Our target is LYR motif-containing protein 9, with this sequence: MAPLPGAELVQTPLQLYRYLLRCCRQLPTKGIQEHYKHAVRQSFQVHSDEDNSERIQQIIKRAIEDADWIMNKYRKQN

The starting binder is a nanobody, numbered sequentially along its chain: QVQLQESGGGLVQAGGSLRLSCAASGRTSSIDYMGWFRQAPGKEREFVATVLWSRGSTVYADFVKGRFTLSRDNAKNMVYLQMNSLKPEDTAVYYCGASDGSRIFSEYELYDYWGQGTQVTVSS

A model of the two together, with the target as the first chain:
């Protein structure tokens, strides 16, 4: 599955957070959605004091790629 | 480029404790997350706990929170998993895993380096 629309516009941590929650809502069951919503929230708390812009952009890029991988994984299982 | 070696596994009675150790060697400066996964026979490898190396922040799977504690020793490139109140359901091979890129998600398929595993067996 290609990334959701708007992935290319994600530039900030807040934009990433909102994007990832949109990805979670596409997952096939409420239980899976809540599992990954929890993971997103927890990771943002862990990274909350990151202030290096180059590192932030690397995290954003990687997170979008991984979210696409996860959505594709559950698509195959259904 | 990164080698991981686990130790500390063994046989313990239910309610008992074990402490697992994982040593990282090689290009350890590239590690962002380092932690533990486990795999019971016939099951997929599942996340247990990880630490964000740069900050020391820890993340736990829901099923082990409160019973297991992850800690690290930056100088020795070690992580430790203190496992208390062990149950027969905790019986598995425990793998140390590391990721060389920032990961928001704890899927085992997204980790880059693995140890050979250490067996933990909890008898009833």
């Amino acid at each position: 599955m290609a990334p959701l629309p708007g992935a290319e516009l994600v530039q900030t941590p807040l934009q990433l957070y909102r994007y990832l929650l949109r990805c979670c809502r596409q997952l096939p069951t409420k239980g899976i959605q809540e599992h990954y919503k929890h993971a997103v929230r927890q990771s943002f708390q862990v990274h909350s004091d990151e202030d290096n812009s180059e590192r932030i952009q690397q995290i954003i890029k990687r997170a979008i790629e991984d979210a696409d991988w996860i959505m594709n994984k559950y698509r195959k299982q259904n | 480029q990164v080698q991981l070696q686990e130790s500390g596994g063994g046989l313990v009675q239910a309610g008992g404790s074990l402490r697992l150790s994982c040593a990282a060697s090689g290009r350890t400066s590239s590690i962002d997350y380092m932690g533990w996964f486990r795999q019971a026979p016939g099951k997929e490898r599942e996340f247990v706990a990880t630490v964000l190396w740069s900050r020391g922040s820890t993340v736990y799977a829901d099923f082990v929170k409160g019973r297991f504690t992850l800690s690290r020793d930056n100088a020795k490139n070690m992580v430790y998993l203190q496992m208390n109140s062990l149950k027969p359901e905790d019986t598995a091979v425990y793998y140390c895993g590391a990721s060389d890129g920032s990961r928001i998600f704890s899927e085992y398929e997204l980790y880059d380096y693995w140890g050979q595993g250490t067996q933990v067996t909890v008898s009833s």

Every structure and outcome here is a model's prediction, plausible but untested by experiment.

The binder bearing Leu110Ala is predicted to stick to the target worse than the running best, our starting design. Leu110, in the binder's CDR3 loop, rests against the target's Asp66 and Trp69. With alanine, the model finds no reliable pose. Presumably a methyl group is too small to cover that tryptophan, so leucine stays.

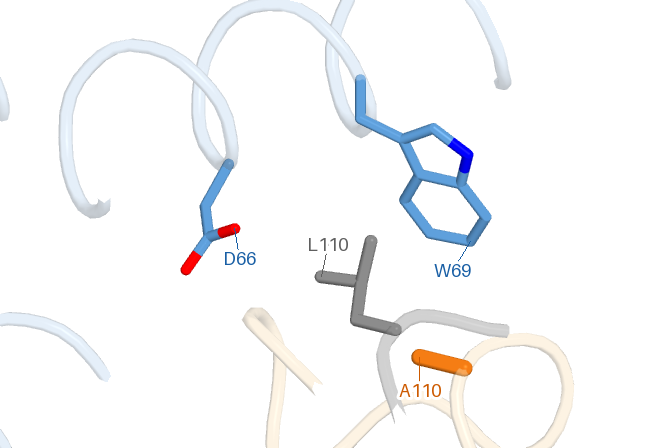
Leu110Ala beside target Asp66 and Trp69, with the old side chain gray, the new one orange and target residues blue. Here and below, any dashes link polar atoms that lie close in one sampled model; the text counts only contacts that most of the models share.

For Gly101Tyr, predicted binding is about unchanged relative to the running best. This CDR3 glycine only grazes the target's Arg62. The variant's placement is uncertain, so we can't say what the ring does, and we keep glycine.

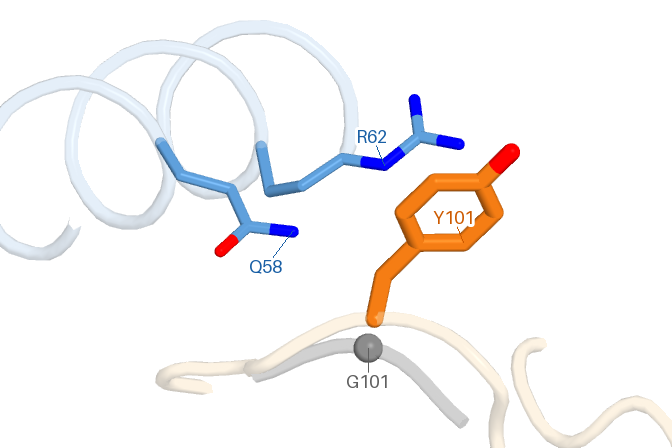
Gly101Tyr with target Gln58 and Arg62.

So here's the Arg103Leu/Glu109Met variant: it is expected to bind worse. In CDR3, Arg103 forms a salt bridge with the target's Asp66, though it also sits near the like-charged Arg62. Glu109 lies against target Trp69 and pairs with Lys73. Neither greasy replacement can form a salt bridge, but without a dependable pose or separate edits, the cause stays open. We drop both.

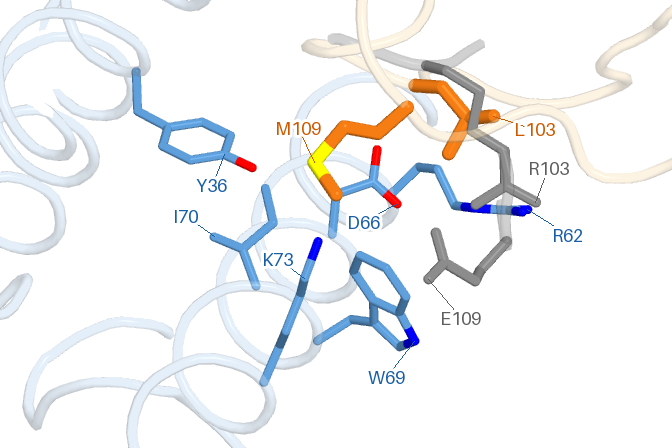
Arg103Leu/Glu109Met with target residues including Arg62, Asp66, Trp69 and Lys73.

The binder bearing Asp32Glu/Glu107Asp is predicted to stick better, and becomes the running best. In CDR1, the longer Glu32 keeps the salt bridge to the target's Arg55. In CDR3, the shorter Asp107 keeps its hydrogen bond to target Tyr36 and salt bridge to Lys73, but lets go of Ile70. The binder's Ile104 also gains contact with target Val40. Perhaps the acids now fit their partners better, though we can't credit either alone.

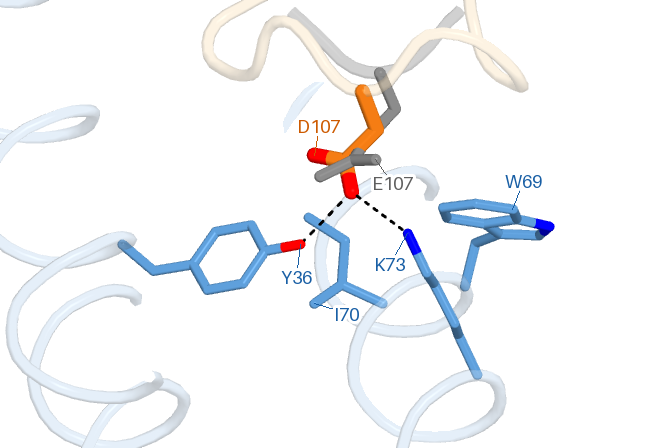
Glu107Asp with target Tyr36, Trp69, Ile70 and Lys73.

With Phe105Pro/Asp107Glu, predicted binding is weakened. The binder's Phe105, in CDR3, nestles among the target's helical residues Leu20, Tyr36, Val40, Asp66, Ala67 and Ile70, a mostly hydrophobic pocket. Proline offers much less surface and constrains the backbone, while the other edit restores the original glutamate. No clear pose emerges, and both are discarded.

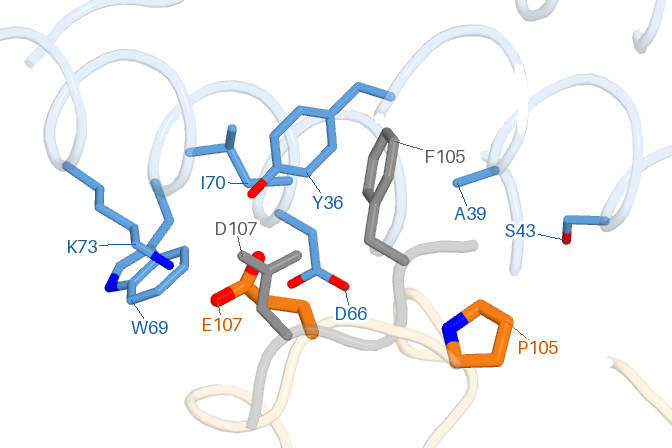
Phe105Pro/Asp107Glu overlaid on the earlier pose, with target residues including Tyr36, Asp66, Ile70 and Lys73.

Now take Phe105Tyr: it is expected to bind far worse. We have added only a hydroxyl, yet the model can no longer place the binder reliably. The likely reading is that the pocket lacks room or a hydrogen-bond partner for that group. Phenylalanine stays.

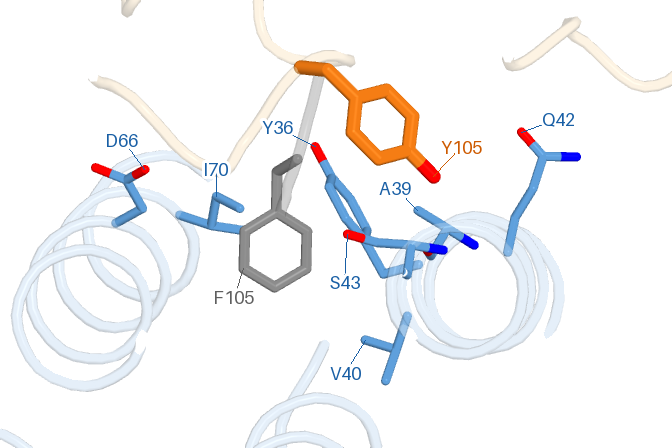
Phe105Tyr overlaid on the earlier pose, with target residues including Tyr36, Val40 and Ile70.

The binder bearing Val59Tyr/Leu110Phe is predicted to stick about as well as the running best. In CDR2, Val59 touches the target's Gln42. Tyrosine extends this to Ser43 and Val46, and hydrogen-bonds to Ser43 and His47. The binder's Phe110 keeps leucine's partners and adds target Ile70. But the binder's Asp107 loses Trp69 and its salt bridge to Lys73. Gains and losses may cancel, and neither edit is kept.

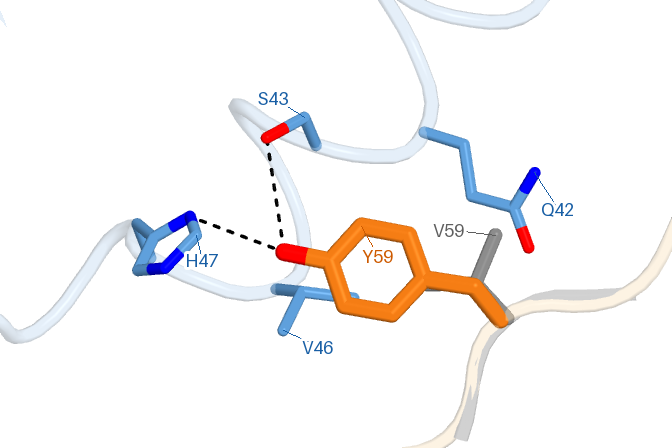
Val59Tyr with target Gln42, Ser43, Val46 and His47.

For Leu52Ile/Phe105Leu, predicted binding is greatly weakened. The binder's Leu52, in CDR2, leans on the target's Val46 and His47, and isoleucine moves its branch nearer the backbone. Leucine at 105 stays hydrophobic but gives up the flat ring. The pose is unresolved and either edit could be responsible, so both go.

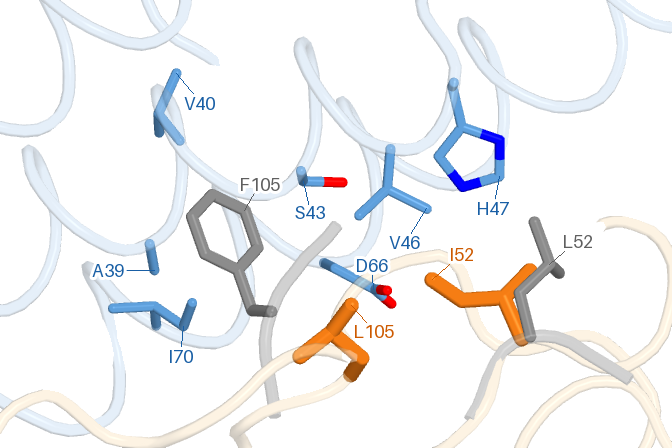
Leu52Ile/Phe105Leu overlaid on the earlier pose, with target residues including Val40, Val46, His47 and Ile70.

Here's Phe105Ile on its own: it is expected to bind far worse. There is no trustworthy pose, but this edit suggests that being greasy isn't enough for the pocket between target Tyr36 and Ile70. A shorter, branched side chain probably can't fill it as the ring does, so we keep phenylalanine.

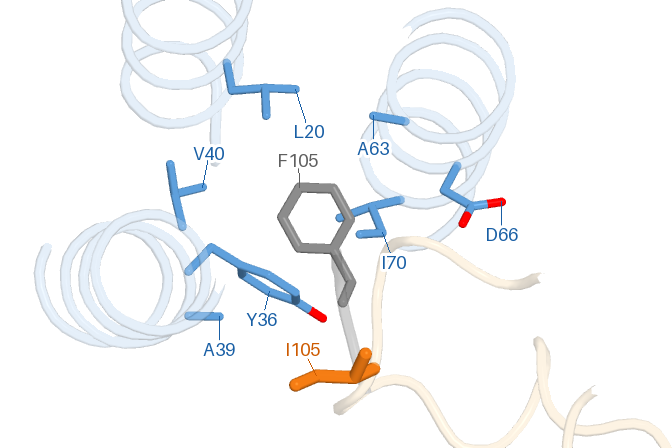
Phe105Ile overlaid on the earlier pose, with target residues including Leu20, Tyr36, Val40 and Ile70.

The binder bearing Leu52Phe/Phe105His is predicted to stick far worse. Position 52 gets a bulkier group where leucine met target Val46 and His47, and position 105 gets a smaller, polar ring. A poor match to the hydrophobic pocket is plausible, but the model settles on no pose and the edits come together. Neither survives.

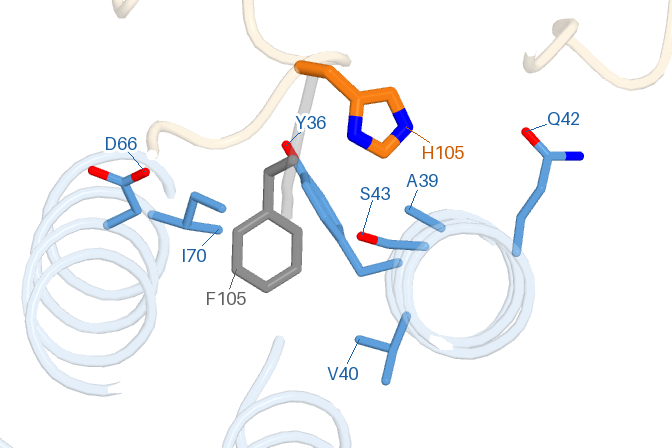
Phe105His overlaid on the earlier pose, with target residues including Tyr36, Val40 and Ile70.

With Tyr33Asn, predicted binding is greatly weakened. The binder's Tyr33, in CDR1, hydrogen-bonds to the target's His47. Asparagine can make hydrogen bonds too, but has much less reach and bulk, and the pose becomes uncertain. The ring may also support the neighbouring binder loops. We retain tyrosine.

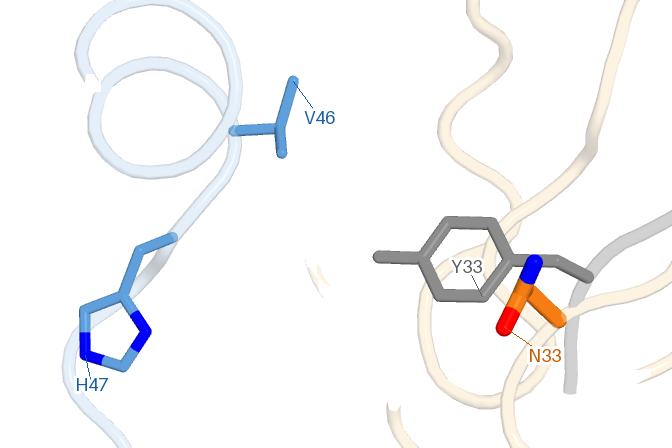
Tyr33Asn with target Val46 and His47.

Now Thr58Phe: it is expected to bind about the same. Old and new side chains alike only skim the target's Val46, so this CDR2 position seems peripheral. A salt bridge appears elsewhere, between binder Glu44 and target Lys73, without evident benefit. Threonine stays.

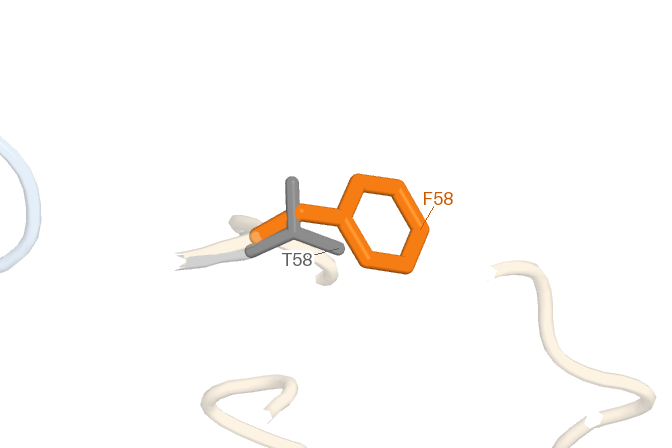
Thr58Phe, with no target residue near enough to draw.

The binder bearing Ser57Phe/Phe105Val is predicted to stick far worse. The small CDR2 residue Ser57 sits against target Val46, where a ring might crowd, and valine would probably leave much of the Phe105 pocket empty. With no credible pose, we can't apportion the loss, and we drop both.

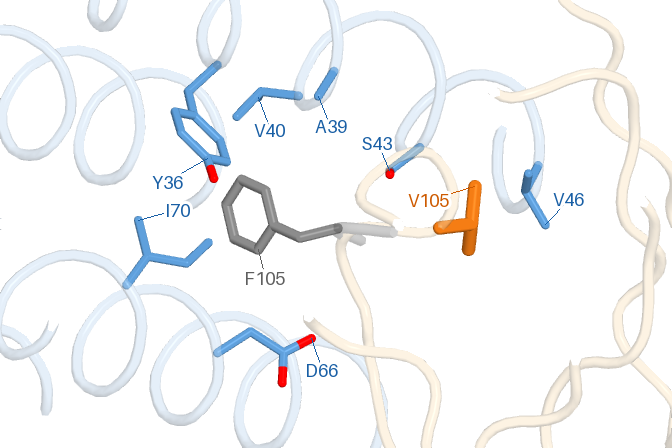
Phe105Val with target residues including Tyr36, Val40 and Ile70.

For Arg103Tyr, predicted binding is improved, making it the running best. Arginine's salt bridge to target Asp66 goes, but so does its repulsion with Arg62. The pose shifts, and tyrosine settles among the target's Leu16, Leu20, Ser43, His47, Ile59 and Ala63. It hydrogen-bonds to the backbone of target Phe44, and through its own backbone to Ser43 and Asp66. The binder's Asp100 also pairs with Arg62. Leucine at 103 removed the charge too, in a pair that fared worse, so the ring and its hydroxyl may be what help.

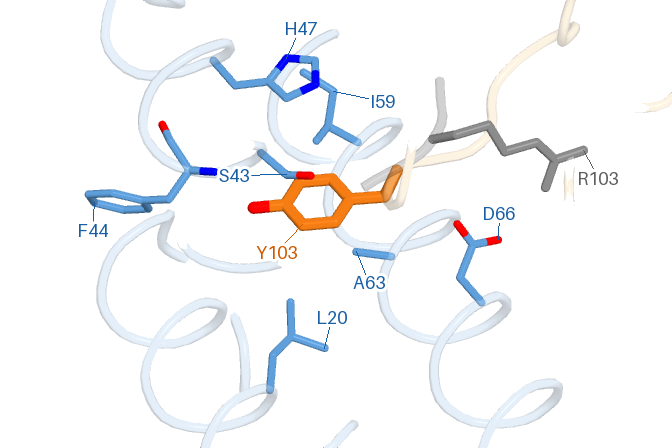
Arg103Tyr with target residues including Leu20, Ser43, Phe44, His47 and Ile59.

So here's Asp107Asn/Glu109Gln: it is expected to bind about the same. Asn107 preserves the hydrogen bond to target Tyr36. Gln109 still lies against Trp69, and trades its salt bridge to Lys73 for a hydrogen bond. Apparently polar groups of the same shape can stand in for these charges. The acids stay.

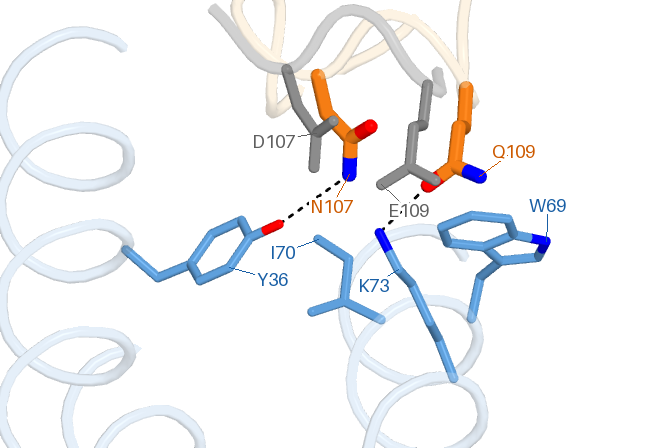
Asp107Asn/Glu109Gln with target Tyr36, Trp69, Ile70 and Lys73.

The binder bearing Val59Ile/Ser106Pro is predicted to stick far better, and becomes the running best. Valine was by now only brushing target Gln42 and Val46, whereas the longer isoleucine rests against Val46. Like serine, Pro106 hardly meets the target, near His35 and Ala39, but it may stiffen CDR3 beside Phe105. The pose shifts again: binder Ser102 settles against target Ile59 and Arg62, and Tyr103 makes a backbone hydrogen bond to His47. Meanwhile, Tyr33 loses its bond to His47, and Asp100 its salt bridge. The gain belongs to the pair of edits.

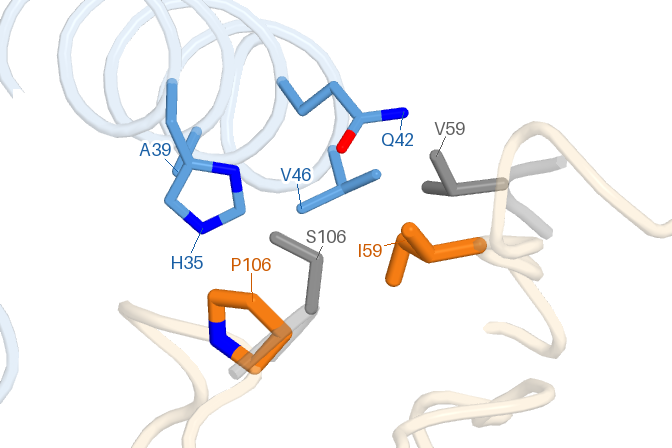
Val59Ile/Ser106Pro with target His35, Ala39, Gln42 and Val46.

With Tyr33Asn/Glu109Ile, predicted binding is greatly weakened. The binder's Tyr33 now just grazes target Arg62, and asparagine makes no lasting contact. Ile109 touches target Trp69 and Lys73 but cannot form the salt bridge, and binder Ser102 and Ile104 lose their hold on Arg62. Tyr33Asn was damaging alone, which would fit a loop-supporting role, though isoleucine may contribute. Both are dropped.

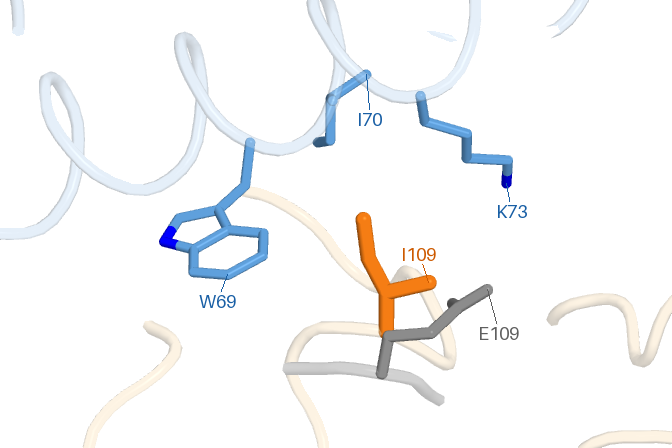
Glu109Ile with target Trp69, Ile70 and Lys73.

The overall best carries Asp32Glu/Val59Ile/Arg103Tyr/Ser106Pro/Glu107Asp. It is predicted to bind far better than the start, with a confidently modelled interface.

Its sequence is: QVQLQESGGGLVQAGGSLRLSCAASGRTSSIEYMGWFRQAPGKEREFVATVLWSRGSTIYADFVKGRFTLSRDNAKNMVYLQMNSLKPEDTAVYYCGASDGSYIFPDYELYDYWGQGTQVTVSS

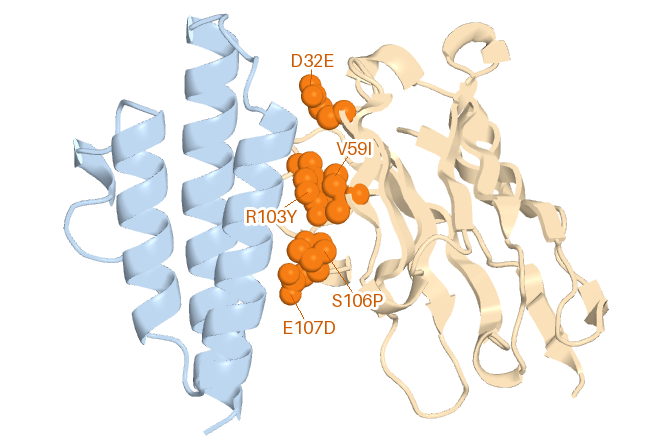
The final complex, with the target pale blue, the binder pale orange and side chains changed from the start as orange spheres.

What does this target want? The predictions favor a CDR3 anchored by Phe105 among the target's Tyr36, Val40, Ala67 and Ile70. They favor tyrosine at binder position 103, although its clear contact in the final pose is just the backbone bond to His47. Position 110 appears to need hydrophobic bulk against target Trp69. Positions 107 and 109 suit acids, or their amides, facing target Tyr36 and Lys73.

Beyond CDR3, the favored design has an acid at 32 for the target's Arg55, its own Arg55 paired with target Asp49, and Leu52 and Ile59 against target Val46, with Ile59 introduced alongside Pro106.

The predictions argue against replacing Phe105, even with tyrosine, and against shrinking Tyr33 or Leu110. They also give no reason to add large rings at 58 or 101, where the binder hardly meets the target.